# Fitting an antibody to a lysine-rich face of a rat secretoglobin

Lysine poses a double problem for a binder: its tip carries a positive charge, but its stem is greasy. On the helical face of rat secretoglobin family 2A member 1, lysines sit among histidines, aspartates and a methionine, so an antibody has to accommodate charge, hydrogen bonding and nonpolar packing in a small space.

Target sequence: SGSGCSILDEVIRGTINSTVTLHDYMKLVKPYVHDHFTANAVKQFKQCFLDQTNKTVENVGVMTEAIFNSESCQQPS

Starting antibody Fv: VH: QITLKESGPTLVKPTQTLTLTCTVSGFSLTSYAVNWIRQPPGKALEWLGVIDIGGDKYYNAAFMSRLTITKDNSKNQVVLTMNNMDPVDTATYYCARSLESFYPSALAYWGQGTLVTVSS VL: DIQMTQSPSSLSASVGDRVTITCKASQDVTVSLAWYQQKPGKAPKLLIYDSDDRFTGVPDRFSGSGYGTDFTFTISSLQPEDIATYFCQQDFSYPLTFGQGTKLEIK

The predicted pose of the binder on its target:
Amino acid sequence: SGSGCSILDEVIRGTINSTVTLHDYMKLVKPYVHDHFTANAVKQFKQCFLDQTNKTVENVGVMTEAIFNSESCQQPS
Amino acid sequence: QITLKESGPTLVKPTQTLTLTCTVSGFSLTSYAVNWIRQPPGKALEWLGVIDIGGDKYYNAAFMSRLTITKDNSKNQVVLTMNNMDPVDTATYYCARSLESFYPSALAYWGQGTLVTVSS
Amino acid sequence: DIQMTQSPSSLSASVGDRVTITCKASQDVTVSLAWYQQKPGKAPKLLIYDSDDRFTGVPDRFSGSGYGTDFTFTISSLQPEDIATYFCQQDFSYPLTFGQGTKLEIK
Repeated sequence: SGSGCSILDEVIRGTINSTVTLHDYMKLVKPYVHDHFTANAVKQFKQCFLDQTNKTVENVGVMTEAIFNSESCQQPS
Repeated sequence: QITLKESGPTLVKPTQTLTLTCTVSGFSLTSYAVNWIRQPPGKALEWLGVIDIGGDKYYNAAFMSRLTITKDNSKNQVVLTMNNMDPVDTATYYCARSLESFYPSALAYWGQGTLVTVSS
Repeated sequence: DIQMTQSPSSLSASVGDRVTITCKASQDVTVSLAWYQQKPGKAPKLLIYDSDDRFTGVPDRFSGSGYGTDFTFTISSLQPEDIATYFCQQDFSYPLTFGQGTKLEIK
């Protein structure tokens, strides 16, 4: 299960999870953010999730797990 | 134990070239970047440049025309070369290992530093 | 280049006092801010990285906070061995840049 890349899975889950603040999110993605363009993009991306209702974010999580557990994403583990 | 140690001449005449060697232990130069930093007496730290795990170099623009950083992974050595030294270049020179494998990062482990005096 | 401006440039405090030093970046550095302690004649020591994470072995009286351009370093209860100069440094982008330092003395 998952995308096949554990760091991408961690970032996706950190994006969806409303208890992960923008501050903590920027620490999570820091290894990949080294210019203002990328910094602004990831901040806006996370902020969009933080601005959503809990129900909307929960539904994104439901979709994500359905995809991760699908036949197309099954990995031996 | 992670250590870094700077070695080279402590006195250099104006216009001469400074060569300093940073010898590292307890980590691989293929896993962590090494930075050079200097501190003129009583003044703030100045970052000079870095050589990353792949051998790519990034220099402070203020020093770029006269600065070269190289490394030999098998010898655990990083070498700083600075041309055309001037009395204003008198400073303690440090090498320092990054905290993480990625660039840029905080500087977790420092050498003790070596004072280089530039005078006639 | 990203300029780092510290405040104050020096301060004097008593043992047991809470000490606060601030650092302002000229551009948004997100969480990419470190704090160092430097005693006379010695190399800097890393205390805080990523704005508020303590480096290994650093006593818990040292803490950091901040995001973006405004950062704070705090010593919750000053000890005699904390006499030093303290520097902030951004690691968001090259060149790495340092604040000018804050010299801390005991009254």

All structures here were modeled, and every verdict on binding is a prediction from those models, not a measurement. Antibody residues carry H: or L: for the heavy or light chain and are numbered sequentially along each; target residues have no prefix.

The starting antibody, the first working design, made contact mostly through its light chain. Aspartates paired with Lys27, Lys30 and Lys43, while uncharged side chains lay against His23, Met26, His36 and Ala39.

## L:D28T and L:T30V

In CDR-L1, L:Asp28 formed a salt bridge with Lys43, and L:Thr30 rested on Met26. The mutant was expected to be a far weaker binder and was dropped. It had no reliable pose to inspect, though removing a charge and a hydroxyl together may have unsettled the loop.

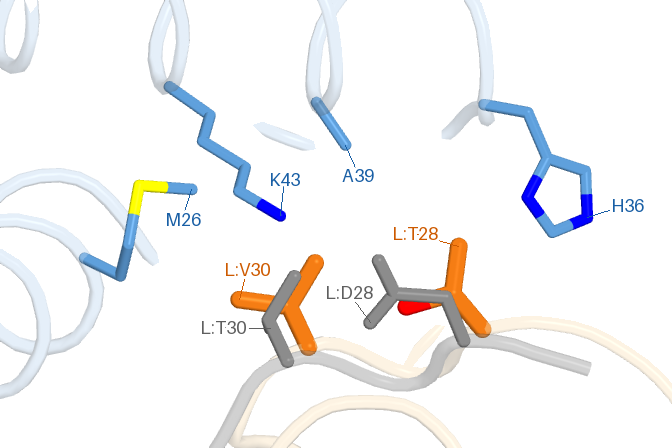
L:D28T and L:T30V near Met26, His36, Ala39 and Lys43, with old side chains gray, new ones orange and target residues blue. In every panel, a dashed line is a polar contact in that particular model; the description keeps to bonds found in a majority of the models.

## L:Q27L, L:S51N and L:F92Y

L:Gln27 hydrogen-bonded to His36, L:Ser51 grazed His23, and L:Phe92 in CDR-L3 lay against Asp35, His36 and Ala39. These swaps were predicted to be neutral and were not kept. The leucine gave up the bond to His36, while the tyrosine bonded to that histidine's side chain and backbone, plausibly an even trade. L:Asn51 still only brushed His23.

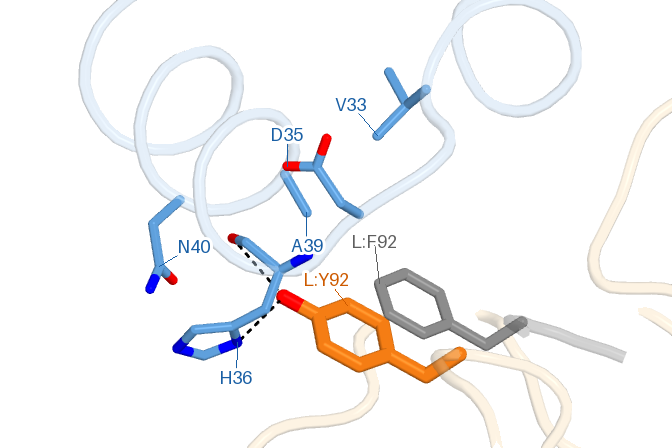
L:F92Y beside Asp35, His36, Ala39 and Asn40.

## L:Q27L and L:V31D

The swap at L:Gln27, partner of His36, returned with one at L:Val31, which nestled among His23, Met26 and Lys27. Predicted binding was far weaker, and the working design stayed. No dependable pose emerged. Since L:Q27L had appeared in a neutral mutant, suspicion fell on the aspartate, whose charge would be costly to bury against methionine.

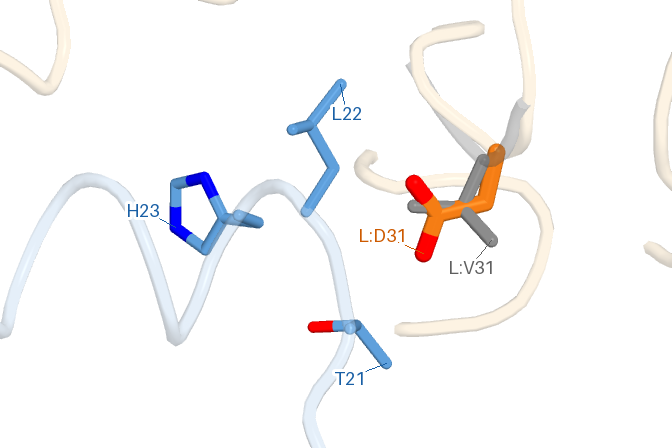
L:V31D near Thr21, Leu22 and His23, with the old binder overlaid on the new pose.

## H:D56S and H:Y58R

Neither H:Asp56 nor H:Tyr58, both in CDR-H2, touched the target consistently. This mutant was expected to be a stronger binder and became the working design. The serine and arginine made no lasting contact either, so the contacts did not explain the gain.

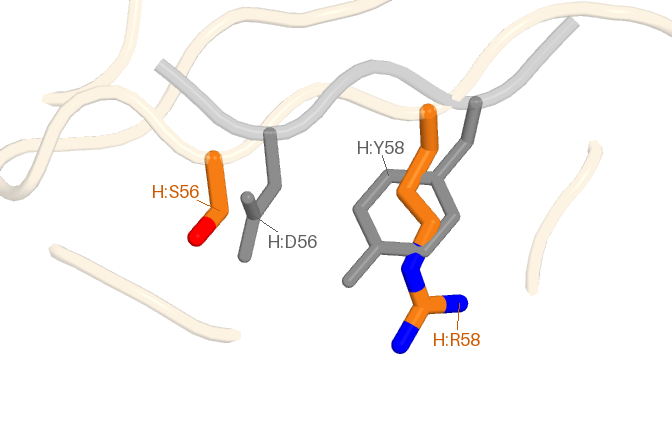
H:D56S and H:Y58R, with no target residue near enough to draw.

## H:Y103N, L:T30Y and L:F92Y

H:Tyr103 in CDR-H3 skimmed His34, L:Thr30 met Met26, and L:Phe92 covered Asp35, His36 and Ala39. The combination was predicted to be deleterious and was discarded. L:Tyr30 reached His36 and Ala39, but L:Tyr92 exchanged its packing for a bond to the His36 backbone, H:Asn103 made no stable contact, and the Lys43 salt bridge disappeared. The new tyrosines may have competed for the same patch.

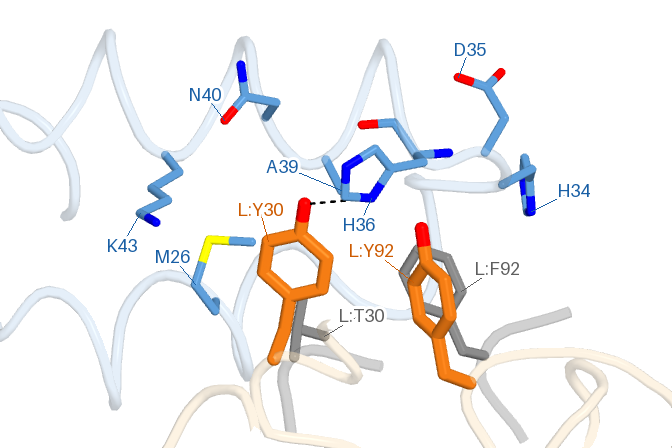
L:T30Y and L:F92Y among Met26, Asp35, His36, Ala39 and Lys43.

## L:S32W and L:D52E

L:Ser32 lightly touched Lys30, and L:Asp52 in CDR-L2 paired with Lys27. Enlarging both was expected to hurt badly, so neither swap was kept. With no trustworthy pose, the cause was uncertain: tryptophan may have crowded Lys30, or the longer glutamate may have misplaced its charge.

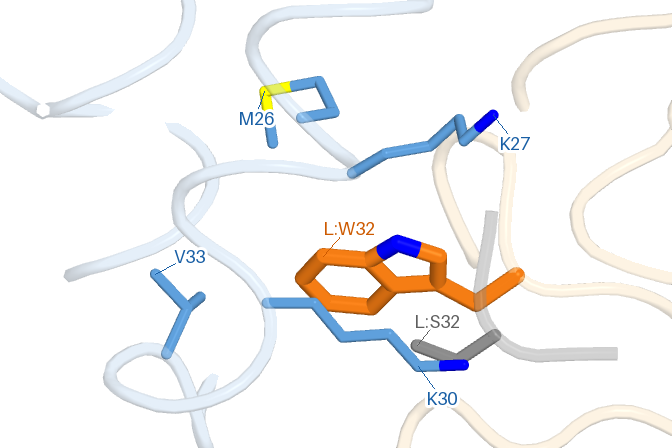
L:S32W near Met26, Lys27, Lys30 and Val33.

## L:T30Y and L:S93Y

L:Thr30 sat against Met26, while L:Ser93 just reached His34. Predicted binding was about the same, leaving the working design in place. L:Tyr30 contacted Met26 and Ala39 and hydrogen-bonded to His36 and Asn40, and L:Tyr93 leaned on His36. Losing the Lys43 salt bridge and the packing of L:Asp50 against Lys30 may have canceled those gains.

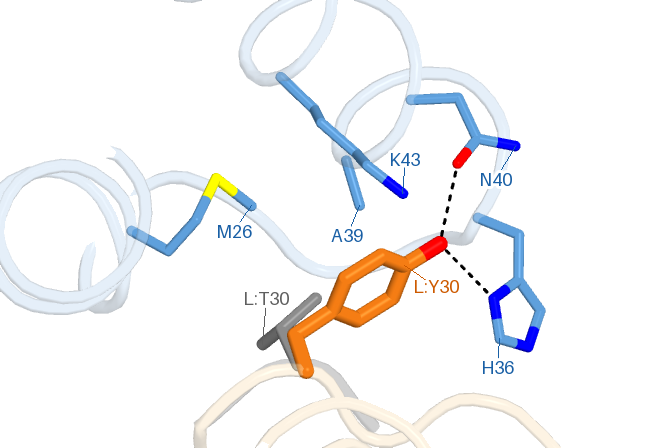
L:T30Y with Met26, His36, Ala39, Asn40 and Lys43.

## H:L99G and L:S51D

H:Leu99 in CDR-H3 had no regular target partner, and L:Ser51 lay at the fringe of His23. The pair was expected to help slightly and was carried forward. H:Gly99 remained out of contact, but L:Asp51 hydrogen-bonded to His23. A carboxylate is a good acceptor for a histidine NH, which offered a likely reason, although neither swap was tested alone.

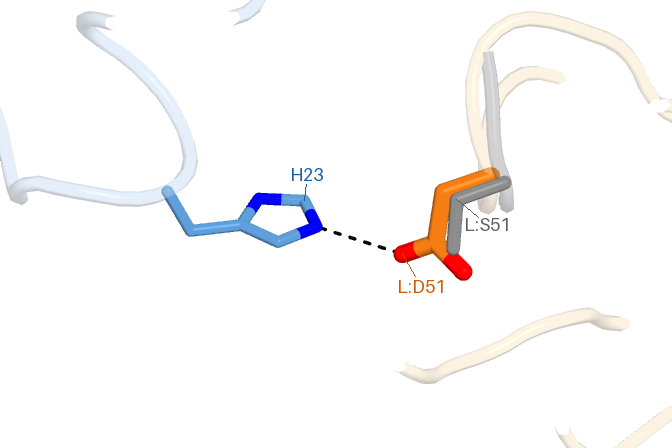
L:S51D beside His23.

## H:G54D and H:G99L

This mutant replaced two glycines that did not engage the target, restoring leucine at H:99. It was predicted to be neutral and was set aside. Neither new residue found a partner, though H:Tyr103 settled against Pro31 and L:Asp52 against Lys27. The result hinted that H:Gly99 had mattered little to the previous gain.

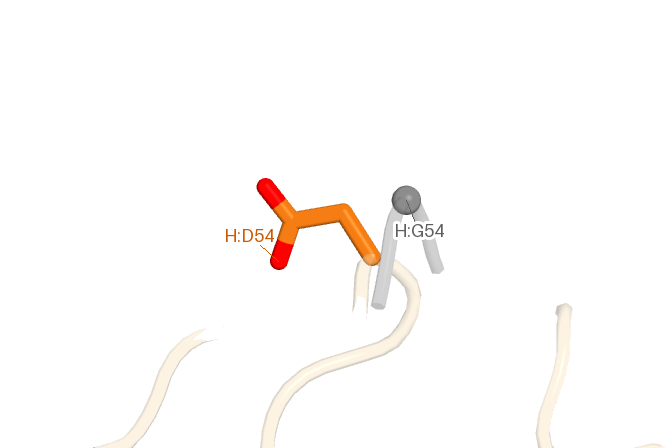
H:G54D, with no target residue within drawing range.

## H:S56D and H:R58Y

H:Ser56 and H:Arg58, both without persistent contacts, reverted to their starting identities. Predicted binding hardly changed, and the working design kept serine and arginine. The restored residues stayed off the target, while packing appeared elsewhere at Pro31, His34 and His36. The earlier benefit at these positions may therefore have depended on the surrounding sequence.

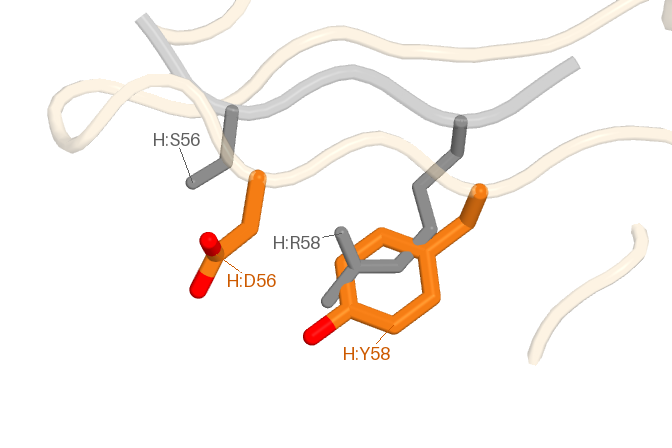
H:S56D and H:R58Y, with the target too distant to show.

## L:V31Q and L:D53Y

L:Val31 pressed against His23, Met26 and Lys27, and L:Asp53 formed a salt bridge with that same lysine. The mutant was expected to be a much weaker binder and went no further. It could not be placed with confidence, perhaps because it disturbed both the nonpolar packing and the charge pairing around Lys27.

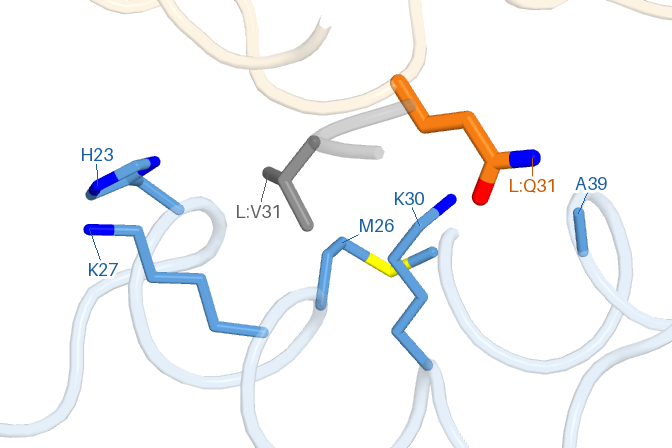
L:V31Q among His23, Met26, Lys27 and Lys30.

## H:D52R, H:G54D and H:F102D

H:Asp52 and H:Gly54 in CDR-H2 and H:Phe102 in CDR-H3 all lacked sustained target contacts. Together the swaps were predicted to be slightly beneficial, and all three entered the working design. The replacements were equally detached, so any effect was presumably indirect, through loop shape or overall charge.

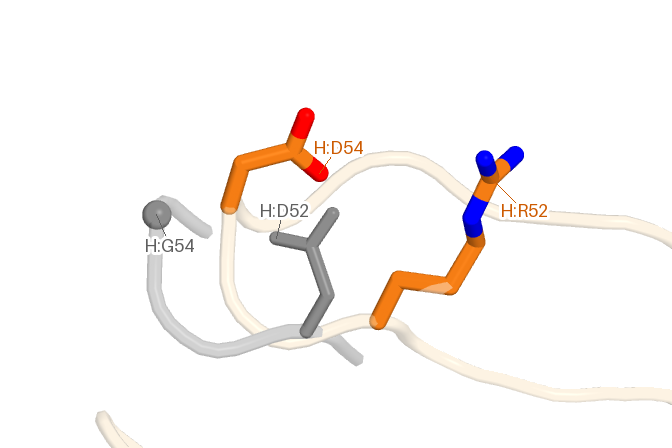
H:D52R and H:G54D, with no target residue close enough to appear.

## H:Y103N and L:S32T

H:Tyr103 now rested on His34, while L:Ser32 still only grazed Lys30. Predicted binding was weaker, and the swaps were left behind. H:Asn103 retained contact with His34 and L:Thr32 packed against Lys30, but the backbone bond from framework residue L:Gly66 to His23 was lost. A small amide may have been a poorer partner for histidine than an aromatic ring.

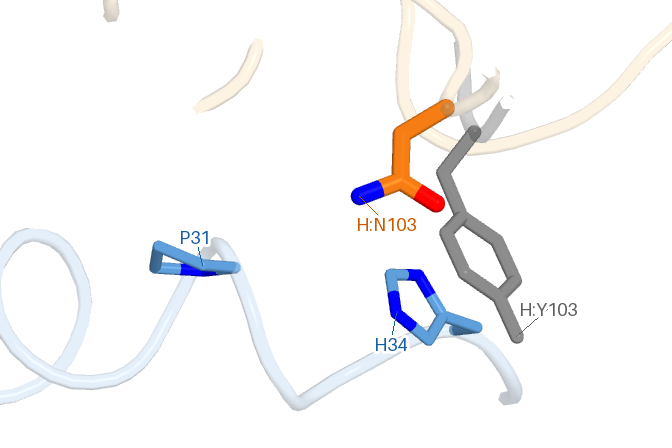
H:Y103N next to Pro31 and His34.

## H:S98D and L:D51S

H:Ser98 in CDR-H3 had no consistent contact, whereas L:Asp51 both touched and hydrogen-bonded to His23. The mutant was predicted to be strongly deleterious and was rejected. No credible pose was found. Earlier designs had docked with L:Ser51, so the new charge at the base of CDR-H3 probably contributed, perhaps by distorting the loop.

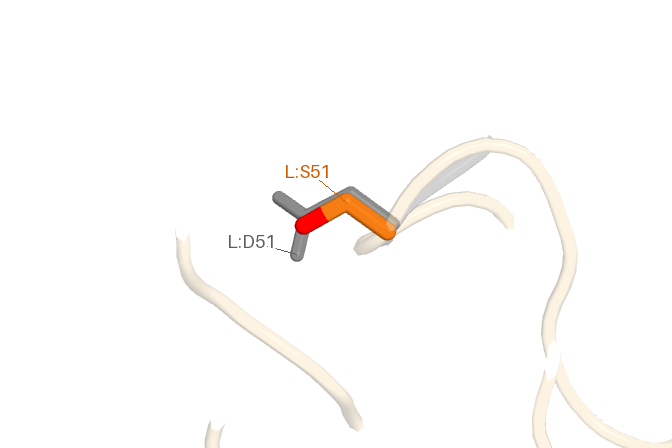
L:D51S with the old binder superimposed on the new pose and no target residue near enough to draw.

## L:V31I, L:S32M and L:F92W

L:Val31 lay among His23, Met26 and Lys27, L:Ser32 brushed Lys30, and L:Phe92 spanned Asp35, His36 and Ala39. The larger side chains were expected to make little difference and were not adopted. Isoleucine preserved the valine's contacts, methionine lay against Lys30, and tryptophan bonded to His36 while covering Ala39 and Asn40. Those additions may have been offset as L:Gly66 lost His23 and L:Tyr67 lost Met26.

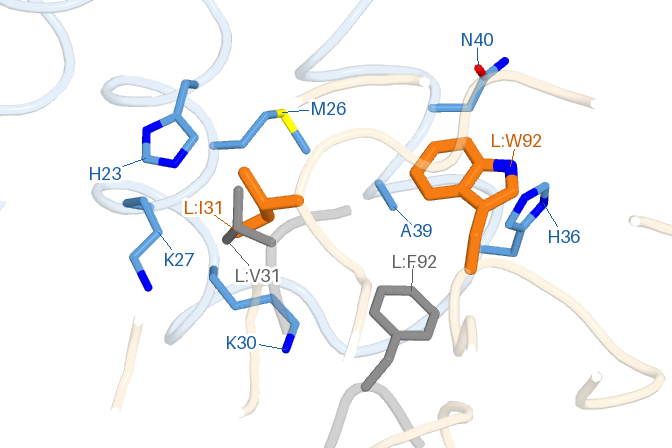
L:V31I and L:F92W with His23, Met26, Lys27, His36, Ala39 and Asn40.

## H:Y103E and L:D51Y

Each old residue faced a histidine: H:Tyr103 leaned on His34, and L:Asp51 bonded to His23. These swaps were expected to hurt, and the working design stood. H:Glu103 touched Pro31 and bonded to His34, while L:Tyr51 kept a bond to His23 and reached Lys27. However, L:Val31 lost its packing with His23 and L:Asp50 its packing with Lys30, suggesting that the bulky tyrosine displaced its neighbors.

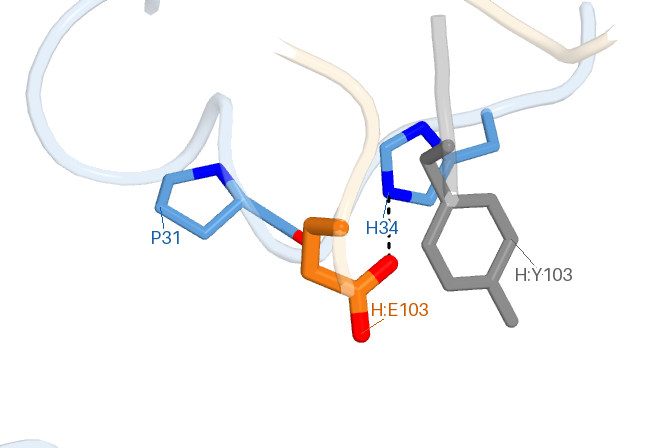
H:Y103E beside Pro31 and His34.

## L:T30W, L:D50S and L:D53K

L:Thr30 contacted Met26, while L:Asp50 and L:Asp53 formed salt bridges with Lys30 and Lys27, respectively. Predicted binding was far weaker, and the mutant was abandoned. Its pose was too uncertain to read. A large ring at L:30 had been tolerated once, so the likelier cause was removing acids and facing Lys27 with a positive charge.

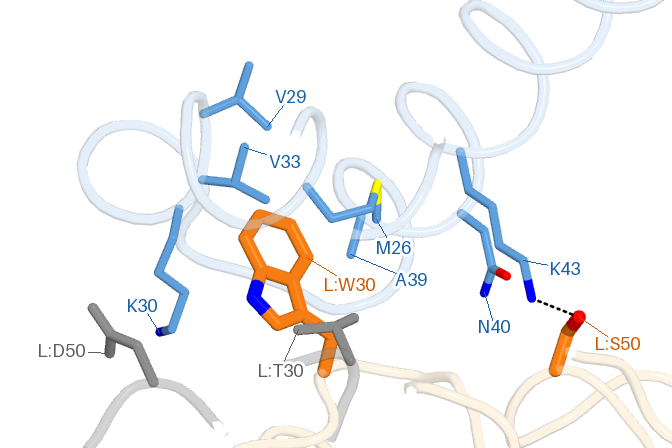
L:T30W and L:D50S near Met26, Lys30, Val33, Ala39 and Lys43.

## The resulting design

The best design overall was the one formed by adding H:D52R, H:G54D and H:F102D to the earlier H:D56S, H:Y58R, H:L99G and L:S51D. It was expected to be a far stronger binder than the start, with moderate confidence in its modeled interface. Among the changed residues, only L:Asp51 consistently touched the target.

Final sequence: VH: QITLKESGPTLVKPTQTLTLTCTVSGFSLTSYAVNWIRQPPGKALEWLGVIRIDGSKRYNAAFMSRLTITKDNSKNQVVLTMNNMDPVDTATYYCARSGESDYPSALAYWGQGTLVTVSS VL: DIQMTQSPSSLSASVGDRVTITCKASQDVTVSLAWYQQKPGKAPKLLIYDDDDRFTGVPDRFSGSGYGTDFTFTISSLQPEDIATYFCQQDFSYPLTFGQGTKLEIK

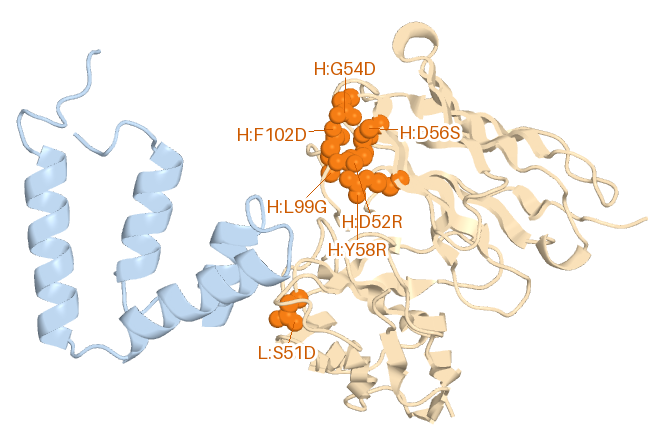
The final complex, with the target pale blue, the binder pale orange and side chains that differ from the start as orange spheres.

## What this target wants

The predictions favored an acidic light chain facing the lysines: L:Asp50 and L:Asp91 at Lys30, L:Asp52 and L:Asp53 at Lys27, and L:Asp28 at Lys43. L:Asp51 supplied a compact hydrogen-bond partner for His23. Placement still deserves care, since L:Asp52 also sat near the like charge of Asp24.

For packing, the models favored a small, branched hydrophobic residue at L:31, either valine or isoleucine, against His23, Met26 and Lys27, with L:Thr30 and the L:Gly66 backbone alongside. Aromatic rings completed the interface: L:Tyr67 at His23 and Met26, L:Phe92 at His36 and Ala39, and H:Tyr103 at His34. Tyrosine and tryptophan at L:92 each appeared in a neutral mutant.

The predictions argued against polar residues at L:31, stripping the lysine-facing acids, replacing H:Tyr103 with asparagine or glutamate, and introducing tryptophan at L:32, tyrosine at L:51 or aspartate at H:98. Each warning came from combined swaps, so individual blame remains an inference. Extra contacts brought no predicted gain when established ones were lost in exchange.